Student: A lysine near the end of a helix, just before a glycine-rich loop, stands out at this site on the SUI1 domain-containing protein.

The target sequence is: MTDTLVYSTETGRIKTEKPQPTRPKGDGIVRIQRQVSGRKGNGVCVITGLDLSDDELKKLATELKKRCGCGGAVKDGTIEIQGEKRDLLKDLLEQKGYRVKLAGG

The starting design, a 76-residue minibinder, is: PSRSEVLDRLADYYEERLQALIDRADDLSEEQIRALWMGFYDMVDEIERDEGASAADVERMMRREYRRLVRAVLAQ

In silico complex, binder last:
């Protein structure tokens, strides 16, 4: 395999790294809050504090939607899951190693 | 494009179409909406696991299975 070397050469990284948002370092807590004005009056769970790239958020959101059997979206670094799924989402995220708090409680 | 890239793009495309269909429908029950979402994710998983399918096969399968899913739920 001619492509087995894991290296960065000066030539291979000519471009500077893109600026990345600074993540909060002192909290590290994922929060799940409920919004009452979801689609057609149903609730929506909003998950914040994930500190993930857009690609990682997309993959996580797909898994959560699949486990919940519902729709949702990734929006500005958050994941929205339709329905009243706060307890299920907390359990799923804790299984993945996140520290999770339910907002308002 | 790779088979995986084609699958990801088509899954996103049909997911958006499904959400738009649900948003426009006035007469779907909560159970029908759930059946559409669970059915959609099940079909994507099944197509993904069919490793013998080419990228062109994935396109045909996604289109066919999406139409079958929507027709089955809306006809009921």
């Amino acid at each position: 395999m001619t492509d087995t070397l894991v290296y960065s050469t000066e030539t291979g990284r000519i471009k500077t790294e893109k600026p990345q948002p600074t993540r909060p370092k002192g909290d590290g807590i994922v929060r799940i809050q409920r919004q009452v004005s979801g689609r057609k009056g149903n609730g929506v769970c909003v998950i914040t504090g994930l500190d993930l790239s857009d690609d990682e958020l997309k993959k996580l959101a797909t898994e959560l939607k699949k486990r919940c059997g519902c729709g949702g979206a990734v929006k500005d670094g958050t994941i929205e899951i339709q329905g009243e799924k706060r307890d299920l989402l907390k359990d799923l995220l804790e299984q993945k190693g996140y520290r999770v708090k339910l907002a308002g409680g | 494009p790779s088979r995986s890239e084609v699958l990801d793009r088509l899954a996103d495309y049909y997911e958006e179409r499904l959400q738009a269909l649900i948003d426009r429908a006035d007469d779907l029950s909560e159970e029908q909406i759930r059946a559409l979402w669970m059915g959609f994710y099940d079909m994507v998983d099944e197509i993904e696991r069919d490793e013998g399918a080419s990228a062109a096969d994935v396109e045909r399968m996604m289109r066919r299975e999406y139409r079958r899913l929507v027709r089955a739920v809306l006809a009921q």

How do they meet?

Tutor: Both the structures and the binding changes are computed by a model, not measured. That lysine is target K66. On binder helix 2, D45 forms a salt bridge with it, Y41 lies against target K65 and K66, and W37 covers the target's G69, C70 and G71 loop. On binder helix 1, D12, E15 and D23 pair with target K58, K65 and R39, respectively.

Student: In the first round, is there any binding penalty from D45E?

Tutor: None; it's a predicted bonus. Both acids form a salt bridge with target K66, but glutamate is one carbon longer and may reach the lysine more comfortably. E45 enters the working design, on which each new mutation is made.

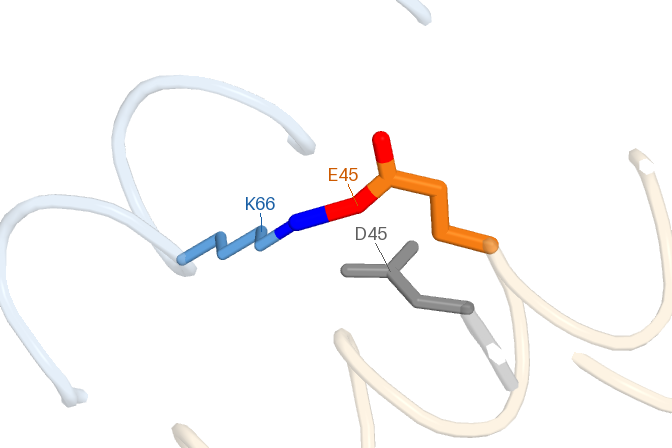
D45E beside target K66, with the old side chain gray, the new one orange and the target's residues blue. Dashes in these pictures mark polar contacts in a single prediction; the description keeps to bonds found in a majority of the models.

Student: After M38E, on helix 2, does the binder bind more or less avidly?

Tutor: Less avidly, the model suggests. Methionine rests against target G69, whereas glutamate only grazes it, and binder Q19 loses a hydrogen bond to target Q82. A charge probably suits that glycine surface poorly. M38 stays.

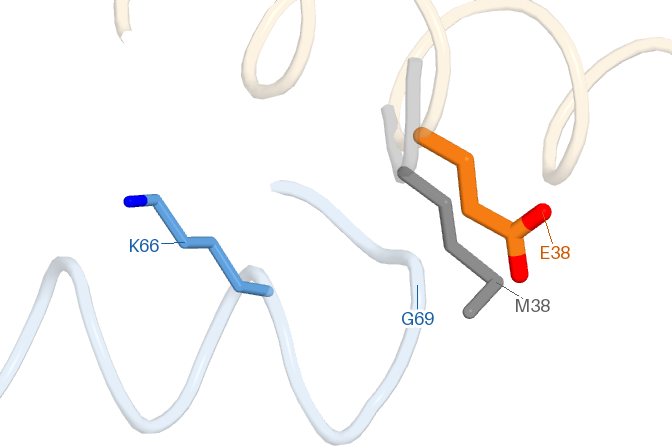
M38E with target K66 and G69.

Student: Does L7Y retain, exceed or fall short of the working design's binding?

Tutor: It exceeds it in the prediction and is kept. Neither leucine nor tyrosine at this helix 1 position makes a consistent contact with the target, so the contacts don't explain the gain.

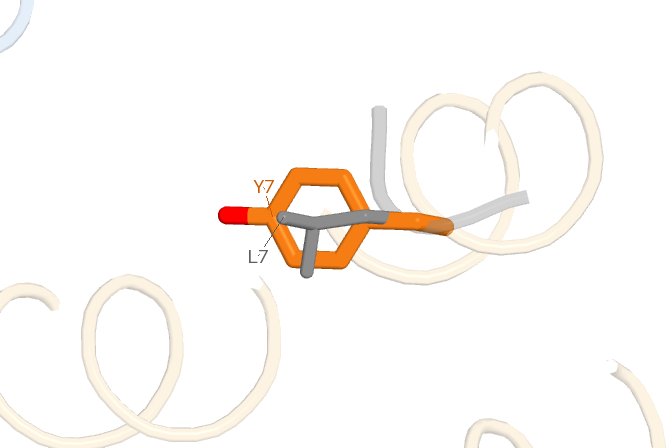
L7Y, with no target residue near enough to draw.

Student: What's the verdict on R34N, on helix 2?

Tutor: Detrimental, as modelled. Arginine brushes target G69, and the shorter, neutral asparagine brushes C68 and G69. Binder Y41 also loses its packing against target T62, so the cost may be indirect. R34 remains.

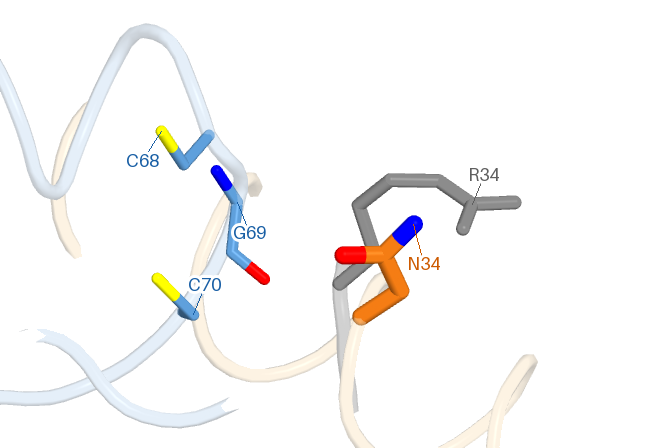
R34N with target C68, G69 and C70.

Student: Should E45Y be considered a gain-of-binding mutation?

Tutor: No, it loses a great deal of predicted binding. The model cannot place this binder with confidence, so its contacts are unknown. Tyrosine lacks the charge that pairs with target K66, a plausible cause. E45 is retained.

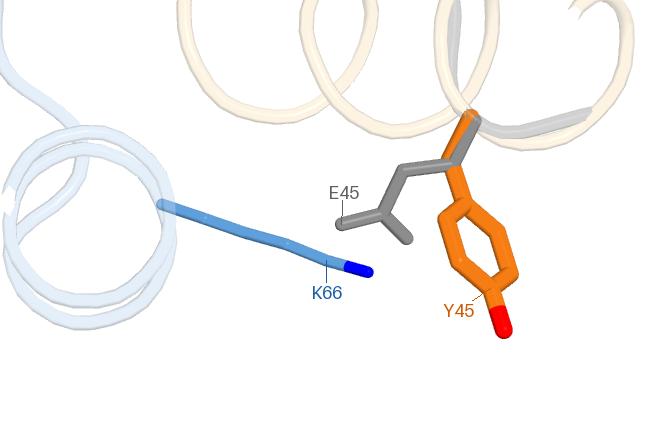
E45Y laid onto the earlier design's pose, with target K66.

Student: Would M38Y likely compromise the binder's hold?

Tutor: Unlikely; the hold is expected to tighten. Where methionine meets target G69, tyrosine lies against K66. A flat ring can cover the hydrocarbon stem of a lysine, which may help here. Y38 joins the working design.

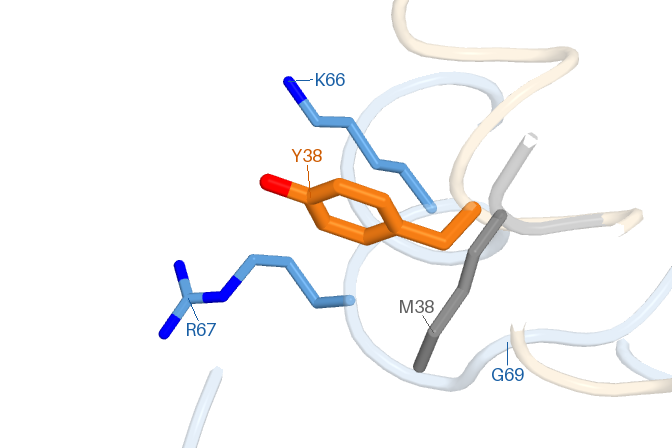
M38Y with target K66, R67 and G69.

Student: Any binding penalty from E46A, on helix 2?

Tutor: Yes, a large predicted penalty. Neither the glutamate nor the alanine touches the target steadily, so the contacts leave this unexplained. Losing a negative charge near a lysine-rich site might matter, but that is conjecture. E46 stays.

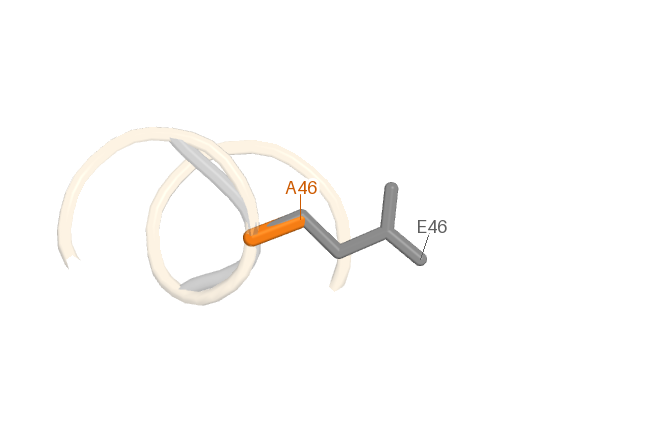
E46A, with the old binder laid onto the new pose and no target residue close enough to draw.

Student: With Y38L, is binding more or less avid?

Tutor: Less avid, by the prediction, so Y38 stays. Leucine settles against target G69 instead of K66. Binder Y41 loses its packing on target T62 and its hydrogen bond to K65, and binder Q19 loses its bond to target Q82. New hydrogen bonds involving backbone, from binder A25 to target K40 and from binder Y41 to target C70, apparently don't compensate.

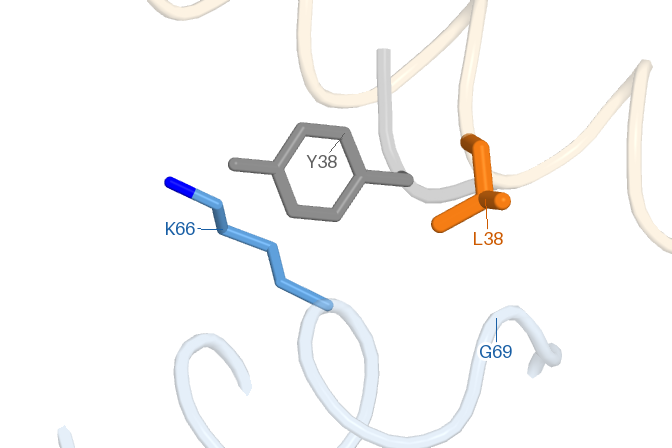
Y38L with target K66 and G69.

Student: Does the reversal E45D match, exceed or fall short of the working design?

Tutor: It falls far short in computed binding and is dropped. Aspartate keeps the salt bridge to target K66 but gives up the packing that glutamate now makes against T62. Binder D42 loses both its packing and its salt bridge with target K66, and binder E48 loses its bridge to target K59. Perhaps the shorter acid reaches its lysine only by shifting the helix.

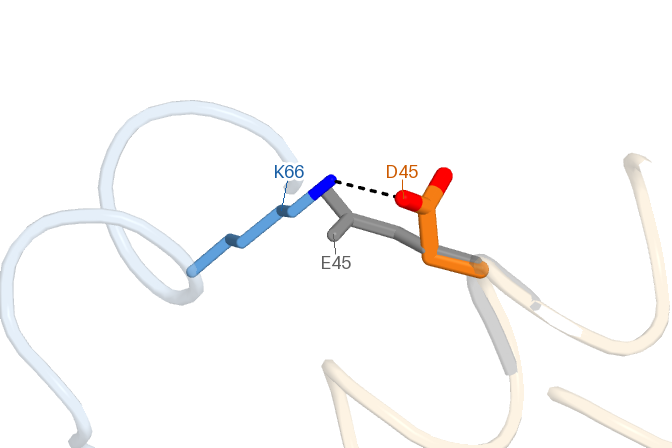
E45D with target K66, the old binder laid onto the new pose.

Student: And the verdict on Y38W?

Tutor: Strongly detrimental in the model. Tryptophan still lies against target K66, but the salt bridge from binder E48 to target K59 disappears. The larger double ring may disturb how helix 2 sits. Tyrosine remains.

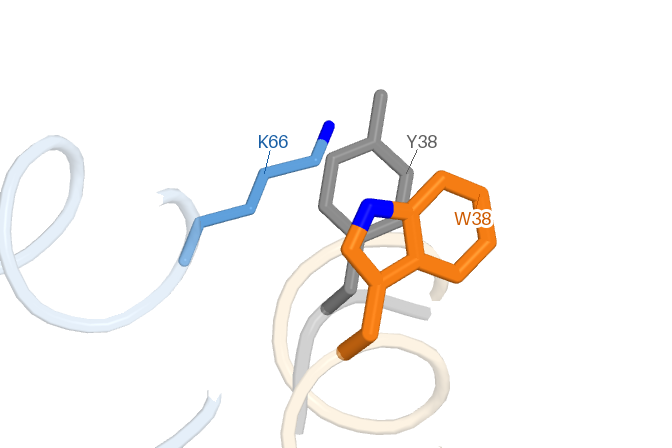
Y38W with target K66.

Student: Does D23W, on helix 1, count as a gain of binding?

Tutor: No, predicted binding drops sharply. Aspartate pairs with target R39, rests against K40 and makes a backbone hydrogen bond with it. The tryptophan variant has no reliable placement. A bulky, neutral ring probably suits this basic loop poorly, and D23 is kept.

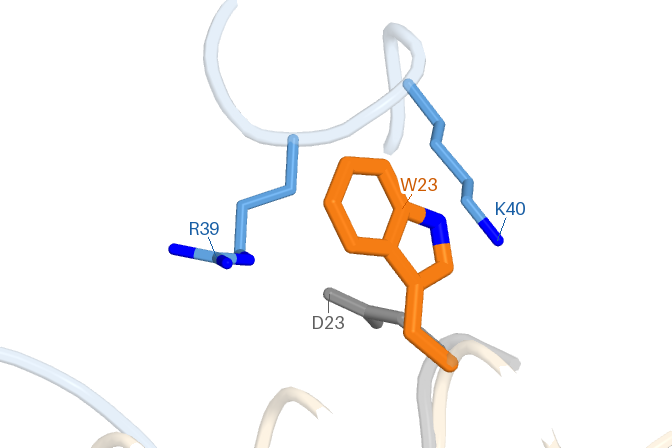
D23W laid onto the earlier design's pose, with target R39 and K40.

Student: Is A11Y, also on helix 1, likely to compromise the hold?

Tutor: No, the modelled hold tightens. Alanine has no steady contact, while tyrosine reaches across to lie against target K58 and T62 and to hydrogen-bond with T62 and K65. The ring and hydroxyl together seem to outweigh the loss of binder Y41's hydrogen bond to target K65. Y11 is carried forward.

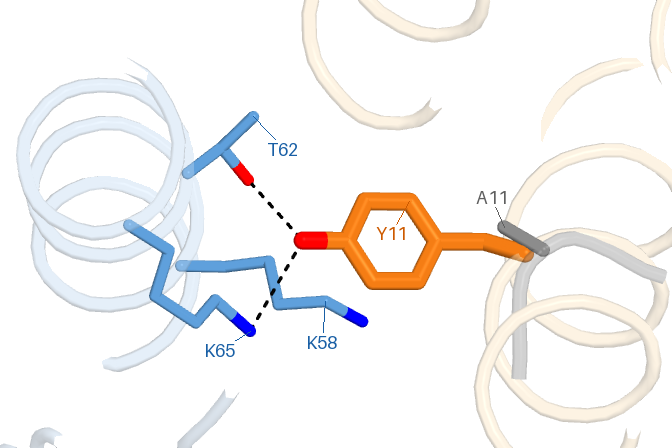
A11Y with target K58, T62 and K65.

Student: Does Y41T bring any binding penalty?

Tutor: Yes, a heavy one is predicted. Tyrosine here spans target T62, K65 and K66, and with threonine the model finds no convincing arrangement of the complex. The small side chain presumably cannot cover the same surface. Y41 stays.

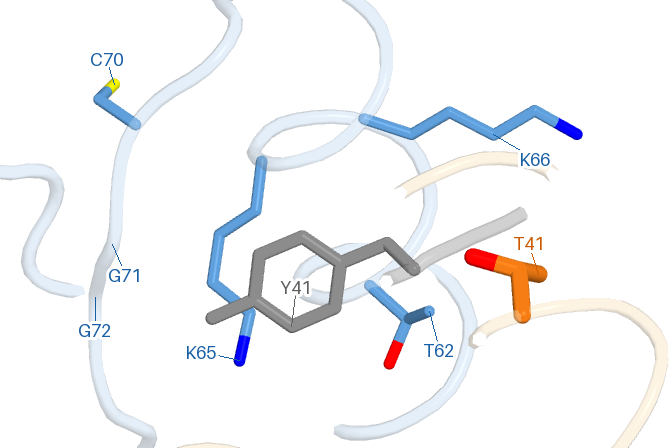
Y41T with target T62, K65, K66, C70, G71 and G72.

Student: After Y38D, does the binder bind more or less avidly?

Tutor: Far less avidly, according to the model. The ring's packing against target K66 gives way to glancing contact with K66 and G69. An acid near a lysine sounds attractive, but this position appears to need surface that aspartate can't supply. The mutation is discarded.

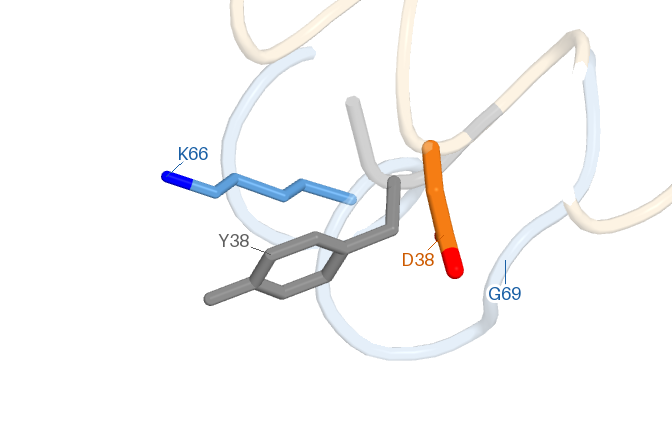
Y38D with target K66 and G69.

Student: Does Y38M retain, exceed or fall short of the working design's binding?

Tutor: It roughly retains it, as computed. Methionine returns to target G69 in place of K66. Binder R34 now rests on G69 too, and binder D8 comes close to the like-charged target D55. Tyrosine's earlier advantage over methionine may depend on its surroundings, which now include binder Y11. With no clear gain, Y38 stays.

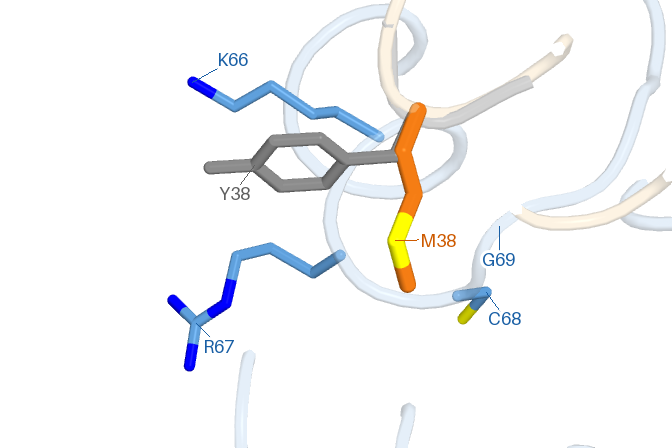
Y38M with target K66, R67, C68 and G69.

Student: What's the verdict on R34W?

Tutor: Neutral, in the prediction. Tryptophan lies against target G69, which arginine only skims, so added contact need not mean a better design. The working design keeps R34.

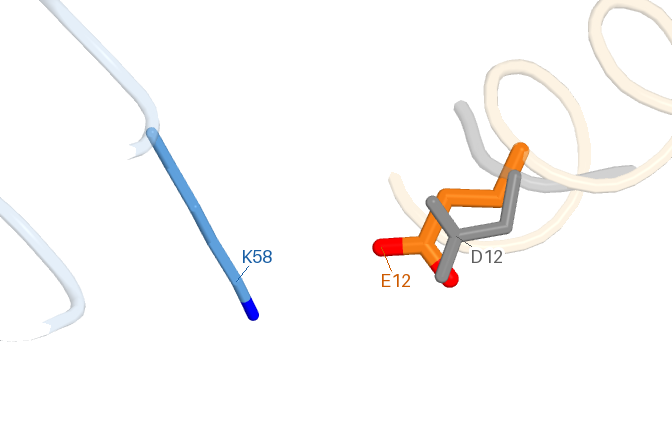
R34W with target K66, R67, C68 and G69.

Student: Should Y38F be considered a gain-of-binding mutation?

Tutor: No, predicted binding is about the same. Phenylalanine rests against target K66 as tyrosine does, suggesting that the hydroxyl adds little here. Y38 is retained.

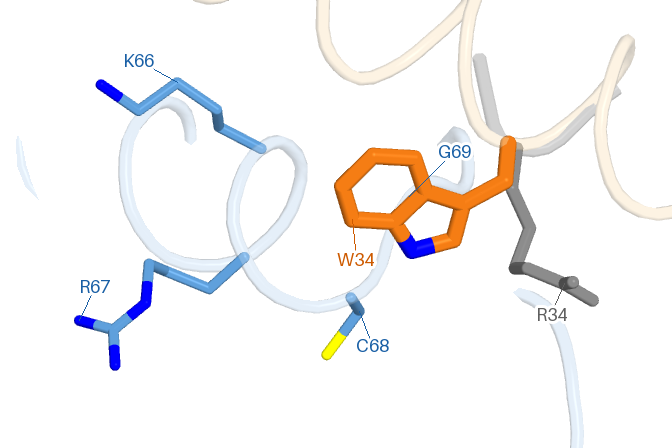

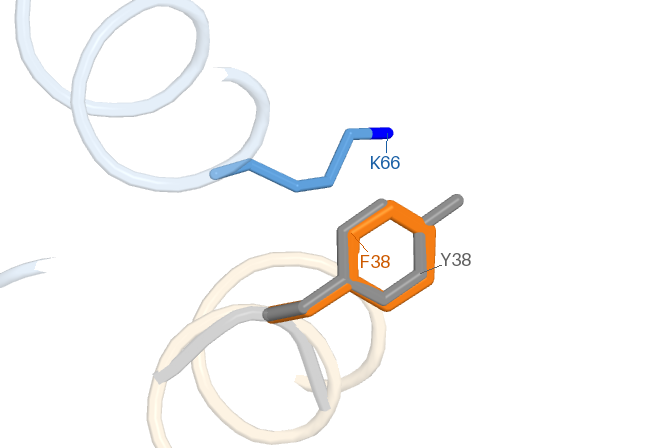

Student: Which design comes out best overall?

Tutor: The one carrying L7Y, A11Y, M38Y and D45E, which has a confidently modelled interface and is predicted to bind far better than the start.

Its sequence is: PSRSEVYDRLYDYYEERLQALIDRADDLSEEQIRALWYGFYDMVEEIERDEGASAADVERMMRREYRRLVRAVLAQ

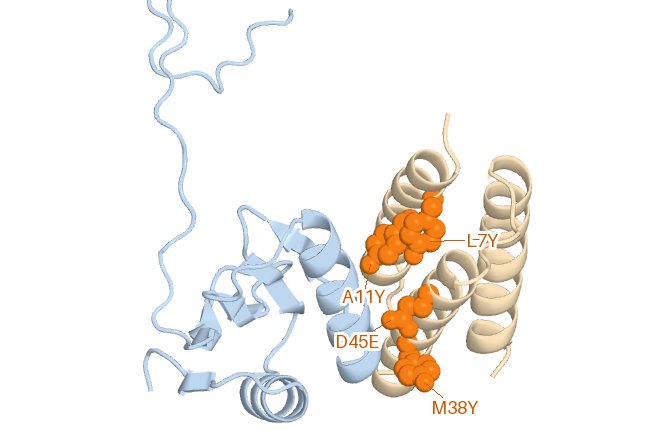
The whole final complex, with the target pale blue, the binder pale orange and the side chains that differ from the start as orange spheres.

Student: So what does this target want from a binder?

Tutor: The predictions favor acids that meet the charged tips of the target's lysines and rings that lie along their stems. Binder D42 and E45 pair with target K66, E48 with K59, D12 with K58 and E15 with K65. Length matters: glutamate is preferred at 45, but aspartate at 12.

Binder Y11 and Y41 cover the target helix around T62, and W37 covers the glycine-rich loop, though no mutation tests it. Binder D23 meets target K40, and Q19 hydrogen-bonds to target Q82. Binder position 38 favors tyrosine or phenylalanine, with methionine comparable once Y11 is present. Binder Y7 and E46 are favored for reasons the contacts don't reveal.

In the binder, the predictions argue against acids, leucine or tryptophan at 38, asparagine at 34, shrinking Y41 to threonine, and trading the acids at 23 or 45 for bulky rings.